# Nanobody mutations against a winged helix-turn-helix transcriptional regulator

Target sequence: MNTDVFAAVANPTRREILEAVRDEPRSVTELTALFDLSRPAVSEHLRILRLAGLVREEPQGQRRIYHLEPAPLAELGEWLHPFERYWRDRLGDLARTLDDITEPDTEAQPDTATEHETRPRNGDQR

Starting nanobody, numbered sequentially along the chain: EVQLVESGGGLVQAGGSLRLSCVASGIPLMFYANAWYRQPPGNERDWVATIIVGQTEYADSVKGRFTVSRDNAKNTLYLQMNSLEPEDTATYYCWDDSGSIWGQGTLVTVSS

A model of the two together, with the target as the first chain:
Amino acid sequence: MNTDVFAAVANPTRREILEAVRDEPRSVTELTALFDLSRPAVSEHLRILRLAGLVREEPQGQRRIYHLEPAPLAELGEWLHPFERYWRDRLGDLARTLDDITEPDTEAQPDTATEHETRPRNGDQR
Amino acid sequence: EVQLVESGGGLVQAGGSLRLSCVASGIPLMFYANAWYRQPPGNERDWVATIIVGQTEYADSVKGRFTVSRDNAKNTLYLQMNSLEPEDTATYYCWDDSGSIWGQGTLVTVSS
Repeated sequence: MNTDVFAAVANPTRREILEAVRDEPRSVTELTALFDLSRPAVSEHLRILRLAGLVREEPQGQRRIYHLEPAPLAELGEWLHPFERYWRDRLGDLARTLDDITEPDTEAQPDTATEHETRPRNGDQR
Repeated sequence: EVQLVESGGGLVQAGGSLRLSCVASGIPLMFYANAWYRQPPGNERDWVATIIVGQTEYADSVKGRFTVSRDNAKNTLYLQMNSLEPEDTATYYCWDDSGSIWGQGTLVTVSS
């Protein structure tokens, strides 16, 4: 069963841990040195990340080295992808030209032409 | 202002049971992940149990004897401890993910 990747990365400390492990594999001791948290707290964040599939442990003698497992992050990317069209659509709105200069539109009064830009397309960008 | 307060510790004979509680105050817990740790006298804080939505994990030394649970309506985390042994003597701490915080601990002493 998939662990909820969104919840796992919602905690800012876990995002920082993932960034640190992305840069290079690290032990609990190395991670504890990077954060203002106790060793048990760092270990618990790593347990949560491991249960979400975002890190794996590699035994190295008496230490455990944590490696990033990036594949579950694809779920976040897929969720975010439709929202790119929202701000791309905003850029398109800004670039929209009103070529009506050459063809007066007789159906709508220009007094309202200033503006209803816009149904926010919030829910429609899916 | 967010605090975790453990309670329910005390002196108990080997073979006995205790139920620990951890109440969050100040802000509702998010309840994604919570944990119990314990610190035996003179030793480091050791993991006991973790509860995430739909999952629990336990340290090997407590499996089958301890049960972690939550009551969202009371904003409370529990640890039911059965068949207690002298080696379970420790200060027990709860941990909350959303605040990344620890409680102050409740002492459990198991006498032989």

Every structure and outcome here is a computed prediction, and none comes from a measurement.

## Trial 1: Q55L, E57M, S100Y

In the binder's CDR2, Q55 grazes target T3 and E57 forms a salt bridge with target R50, while S100 in CDR3 brushes target N11 and H45. What do Q55L, E57M and S100Y do to this starting template?

The variant is predicted to bind far more weakly and cannot be placed reliably. Methionine has no charge to offer R50, a plausible cause among three simultaneous changes.

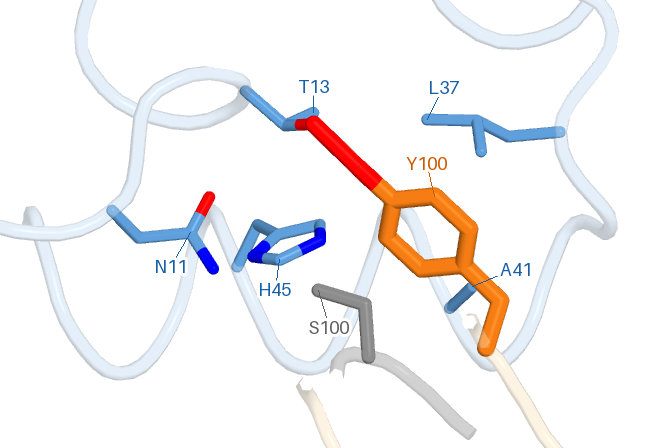
S100Y near target N11 and H45, with the old side chain gray, the new one orange and target residues blue. Throughout, dashed lines are the polar contacts of just the one model drawn; the description keeps to bonds found in a majority of the models.

## Trial 2: Y32F, A35V, E57R

In CDR1, Y32 rests against target A7, A8 and I48, and A35 against target E44. How do Y32F and A35V fare alongside E57R, which reverses the charge facing target R50?

The predicted loss is large, and the binding position becomes uncertain. Two arginines may repel, and valine may crowd E44.

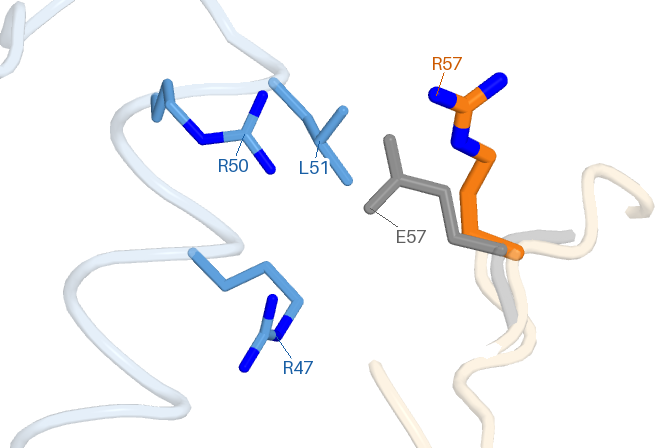
E57R, overlaid on the template's pose, with target R47, R50 and L51.

## Trial 3: I52L, V53G, E57D

CDR2's I52 contacts target I48 and L51, V53 has no lasting partner, and E57 pairs with target R50. What follows from I52L, V53G and E57D?

This design is predicted to bind more tightly and becomes the template. L52 meets target D4, L51 and A52, G53 grazes D4, and D57 keeps the salt bridge. Binder T50, Q55 and D57 all gain contact with L51, while Y32 loses its packing. CDR2 seems to fit better around L51, though no single mutation can be credited.

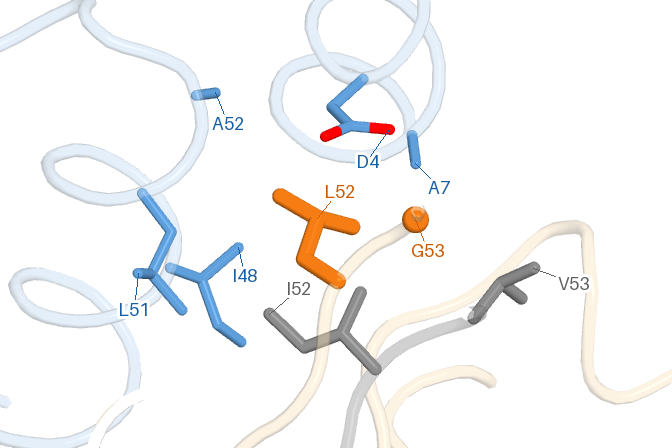
I52L and V53G with target D4, I48, L51 and A52.

## Trial 4: Q55T, D57A

Binder Q55 and D57 both touch target L51, and D57 also pairs with target R50. What is the effect of Q55T with D57A?

The pair is computed to be strongly unfavorable. Both positions still touch L51, and T55 and the binder's G53 backbone gain hydrogen bonds to target D4. The salt bridge is gone, however, and the new bonds apparently cannot replace it.

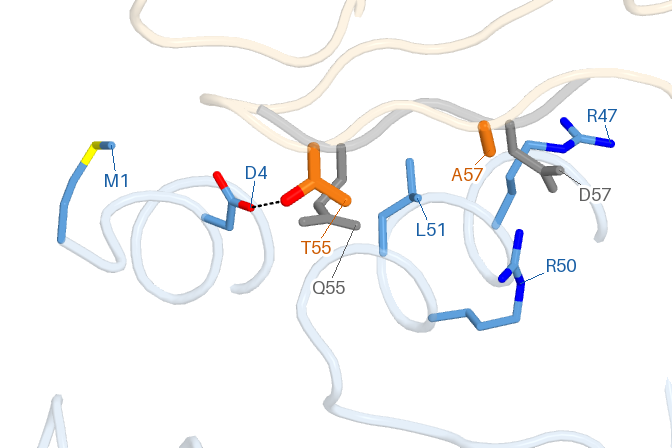
D57A and Q55T with target D4, R50 and L51.

## Trial 5: A35K, D97M

Binder A35 lightly touches target E44, and D97 in CDR3 forms a salt bridge with target R14. What happens with A35K and D97M?

A large predicted loss follows, with no dependable binding position. Lysine could in principle pair with E44 but may lack room, and methionine cannot balance R14's charge.

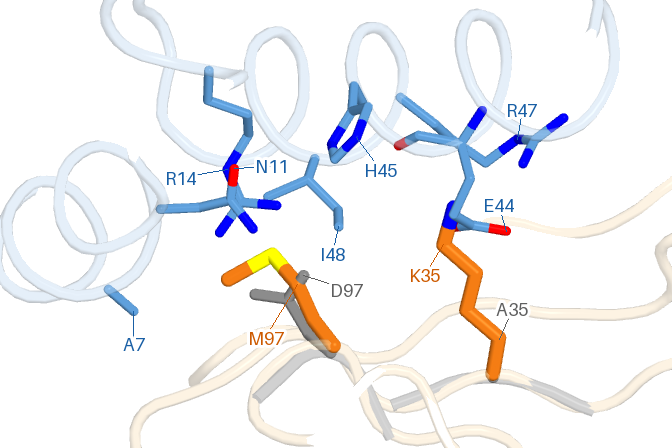
D97M and A35K, overlaid on the template's pose, with target R14 and E44.

## Trial 6: T50V, L52F

CDR2's T50 hydrogen-bonds to target E44 and touches R47 and L51, while binder L52 lies against target D4, L51 and A52. How do T50V and L52F change things?

Binding is predicted to be much weaker, and the complex is poorly defined. Valine removes a hydroxyl and phenylalanine adds a rigid ring, but their effects cannot be separated.

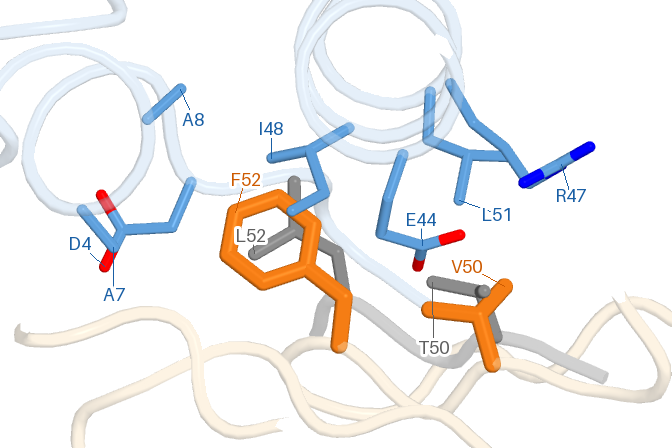
L52F and T50V with target D4, E44 and L51.

## Trial 7: L52V, G53R

Binder L52 contacts target D4, L51 and A52, and G53 only skims D4. What comes of L52V with G53R?

The result is a large predicted loss. R53 makes a salt bridge with D4, but the binder shifts: V52 touches target T3 instead, T50 leaves L51, and Y32 regains its original contacts. The new charge pair probably cannot compensate for the lost fit around L51.

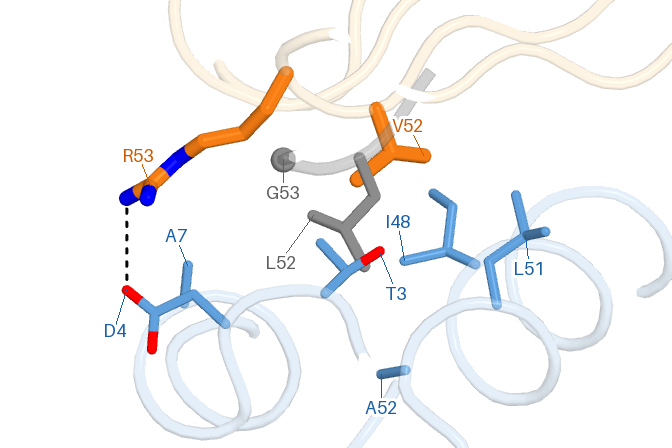
L52V and G53R with target T3, D4 and L51.

## Trial 8: A33V, L52Q

A33 in CDR1 sits against target I48, and binder L52 against target D4, L51 and A52. How does the template respond to A33V and L52Q?

These mutations are computed to be highly unfavorable, leaving the binder's placement unresolved. Glutamine brings a polar amide to a largely nonpolar patch, and valine may be too bulky beside I48.

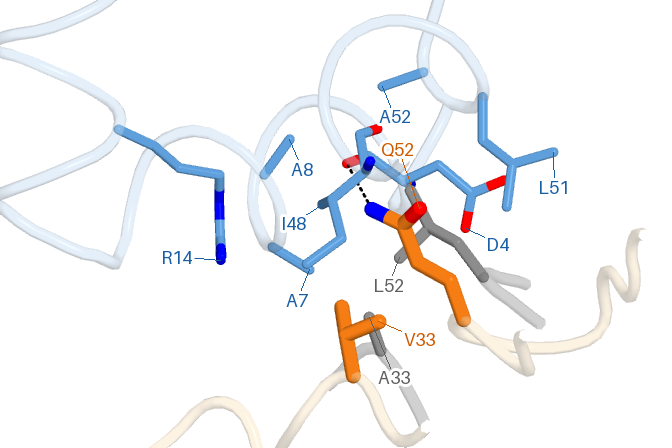
L52Q and A33V with target I48, L51 and A52.

## Trial 9: A35Y, L52H

Binder A35 grazes target E44, and L52 meets target D4, L51 and A52. What do two rings, A35Y and L52H, do here?

The variant is predicted to bind far more weakly, without a trustworthy pose. Tyrosine may overfill the space near E44, and polar histidine likely substitutes poorly for leucine.

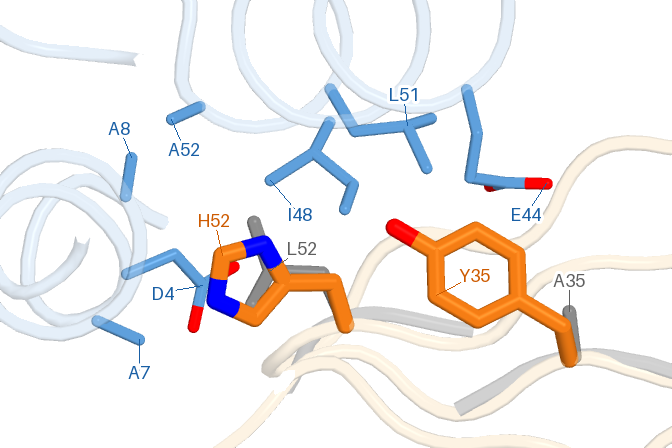
L52H and A35Y, overlaid on the template's pose, with target E44, L51 and A52.

## Trial 10: Q55N, S100N

Binder Q55 leans on target L51, while S100 has no persistent contact. What results from Q55N and S100N?

There is a predicted gain, and both mutations join the template. N55 keeps touching L51 and hydrogen-bonds to its backbone and to target D4, while binder D97 gains contact with target I48. N100 has no steady partner, so the shorter amide at 55 is the likelier contributor, though it is not tested alone.

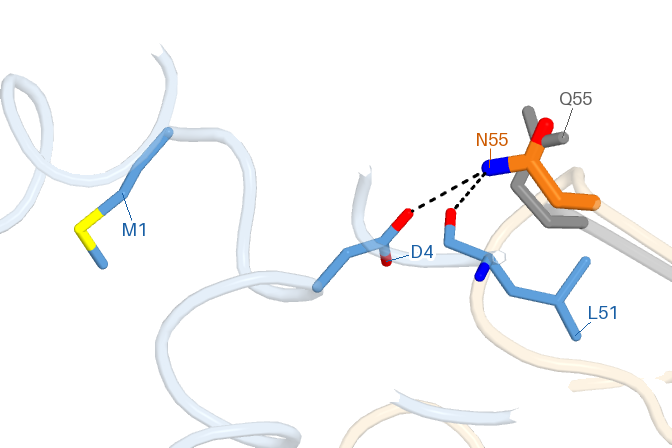
Q55N with target M1, D4 and L51.

## Trial 11: A35L, G53E

Binder A35 and G53 make glancing contact with target E44 and D4, respectively. How do A35L and G53E fare?

The predicted loss is large, and no reliable arrangement emerges. Glutamate may be repelled by D4, while leucine again adds bulk at 35.

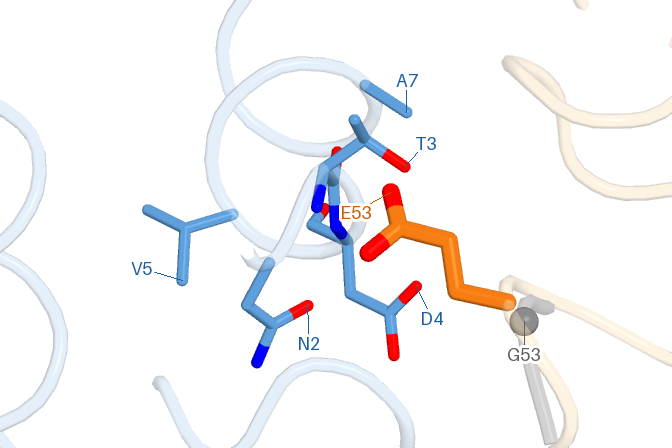
G53E, overlaid on the template's pose, with target T3, D4 and A7.

## Trial 12: D57N, D97Y

Binder D57 pairs with target R50, and D97 pairs with target R14 while touching I48. What is the effect of D57N and D97Y?

Together they are computed to be very unfavorable, and the binding mode is uncertain. Neither replacement is charged, so losing both salt bridges is the likely reason.

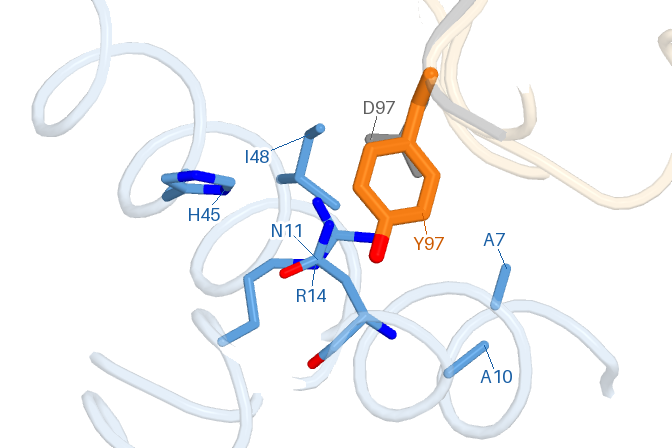
D97Y, overlaid on the template's pose, with target N11, R14 and I48.

## Trial 13: Y32S, T50I

Binder Y32 brushes target A7, and T50 hydrogen-bonds to target E44 while touching R47 and L51. What do Y32S and T50I change?

Predicted binding is about the same, and the template stays. S32 still brushes A7, and I50 keeps the R47 and L51 contacts without the hydrogen bond. That bond thus seems dispensable, at least with isoleucine, and its loss may not explain trial 6.

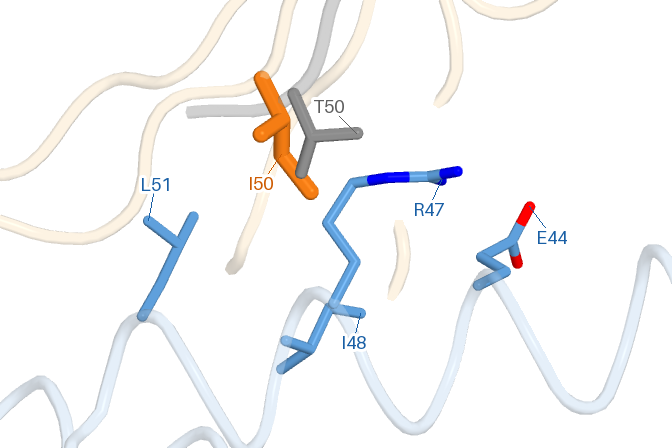
T50I with target E44, R47 and L51.

## Trial 14: L52I, D97E

Binder L52 touches target D4, L51 and A52, and D97 engages target R14 and I48. What happens with the chemically conservative L52I and D97E?

Much weaker binding is predicted, in a different pose. E97 keeps the R14 salt bridge and contacts target N11, including a backbone hydrogen bond, but I52 moves to target T3 and A7. Preserving charge and hydrophobicity appears insufficient when shape changes.

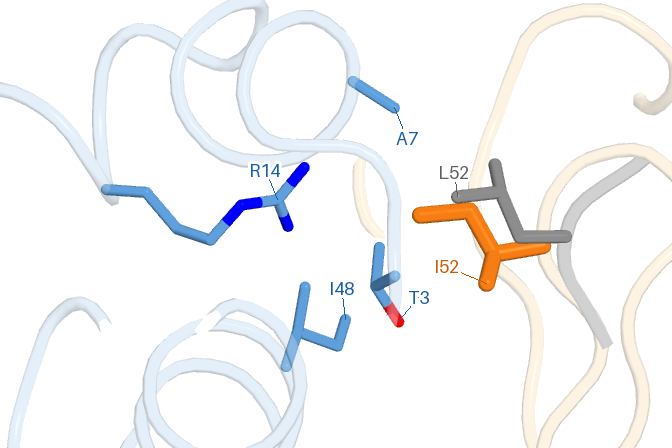
L52I, with the template overlaid on the new pose, near target T3 and A7.

## Trial 15: L52F, G53V, N55Q

Binder L52 meets target D4, L51 and A52, G53 skims D4, and N55 hydrogen-bonds to D4 and the L51 backbone. How do the larger side chains of L52F, G53V and N55Q fare?

They bring a large predicted loss. F52 additionally reaches target A7, A8 and I48, V53 presses on D4, and Q55 keeps both hydrogen bonds. The binder shifts, bringing A35 and Y37 against target E44 but separating T50 from L51 and D97 from I48. The added bulk may displace a better fit despite the extra contacts.

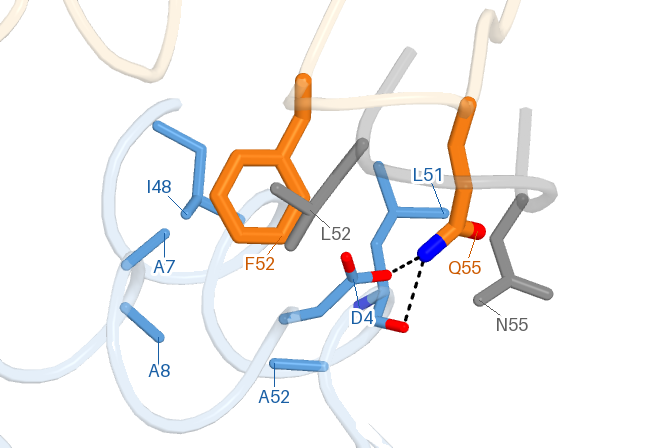
L52F and N55Q with target D4, A7, I48 and L51.

## Trial 16: M30R, G54S, D57E

M30 in CDR1 grazes target T3, G54 in CDR2 grazes target D4, and D57 pairs with target R50. What follows from M30R, G54S and D57E?

Predicted binding is essentially unchanged, so the template is kept. R30 and S54 make no lasting contacts, while E57 retains the salt bridge and touches target R47. Charge seems to matter more than length at 57.

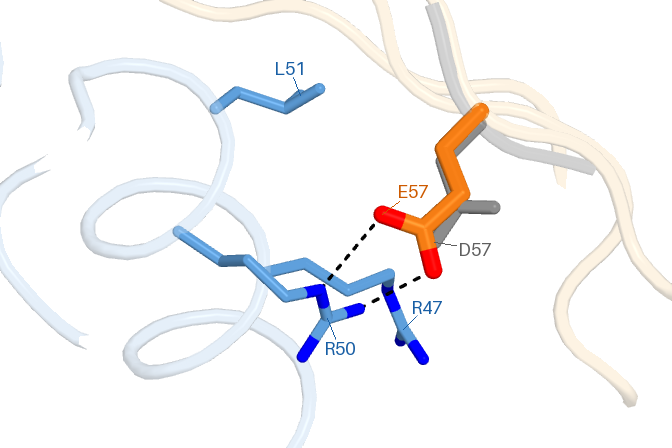
D57E with target R47, R50 and L51.

## Trial 17: L52I, G54S

Binder L52 rests on target D4, L51 and A52, and G54 lightly touches D4. What do L52I and G54S do together?

The variant is predicted to bind more weakly. I52 keeps D4 and L51 but trades A52 for target A7 and A8, and binder D97 leaves target I48. S54 still grazes D4 and appears tolerated in trial 16, so isoleucine's branching nearer the backbone is the likelier cause.

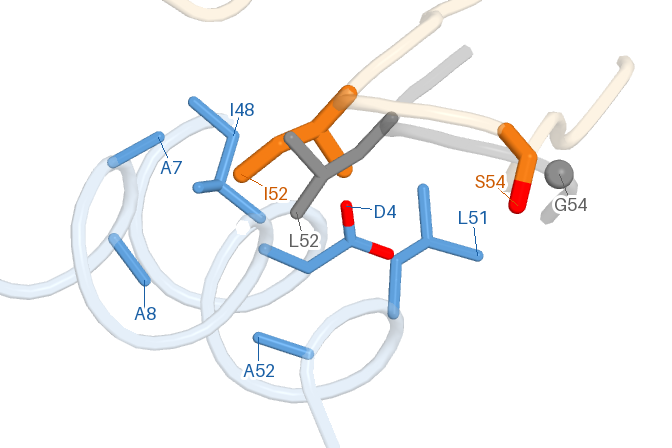
L52I and G54S with target D4, A7, L51 and A52.

## Trial 18: T50V, N55F, D97M

Binder T50 hydrogen-bonds to target E44, N55 bonds to target D4 and the L51 backbone, and D97 pairs with target R14. What comes of the nonpolar replacements T50V, N55F and D97M?

The set is computed to be strongly unfavorable, with no credible placement. None of the new side chains can make those polar interactions, and given trial 13, the changes at 55 and 97 probably matter more.

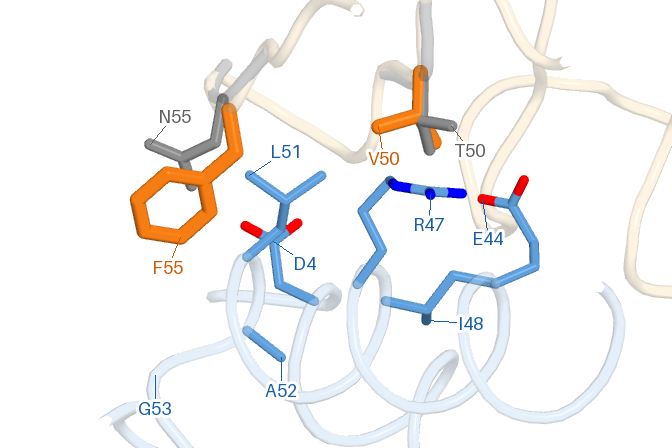
N55F and T50V, overlaid on the template's pose, with target D4, E44 and L51.

## Trial 19: Y32F, N34Q

In CDR1, Y32 just reaches target A7, and N34 has no steady partner. How do Y32F and N34Q affect the template?

The design is predicted to bind more tightly and becomes the template. F32 still only grazes A7 and Q34 has no lasting target contact, so the contacts do not explain the gain.

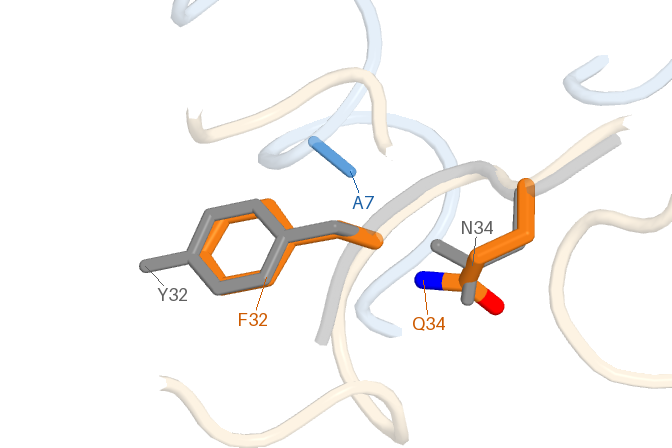
Y32F and N34Q with target A7.

## The overall best design

The trial 19 design is the best, combining Y32F, N34Q, I52L, V53G, Q55N, E57D and S100N. It has a confidently modelled interface and is predicted to bind far more tightly than the start.

Final sequence: EVQLVESGGGLVQAGGSLRLSCVASGIPLMFFAQAWYRQPPGNERDWVATILGGNTDYADSVKGRFTVSRDNAKNTLYLQMNSLEPEDTATYYCWDDSGNIWGQGTLVTVSS

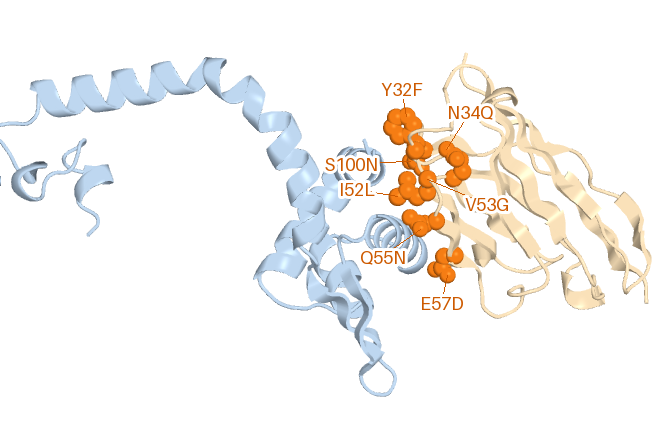
The final complex, with the target pale blue, the binder pale orange and side chains differing from the start as orange spheres.

## What this target wants from a binder

The predictions favor close packing around the target's helical I48, L51 and A52, flanked by two salt bridges. Leucine suits binder position 52, and asparagine at 55 touches L51 and hydrogen-bonds to its backbone. Position 57 favors aspartate or glutamate opposite target R50, and 97 favors aspartate opposite target R14.

Position 50 accepts threonine or isoleucine against L51. Binder A33 and W95 cover I48, framework Y37 hydrogen-bonds to target E44 and R47, W47 lies against R47, and F31 touches target T3, though of these only A33 is ever varied.

The predictions argue against removing either negative charge, replacing L52, or enlarging A35 or G53, with the caution that these mutations always come with others. They also disfavor extra contacts that come at the cost of shifting CDR2's fit around L51.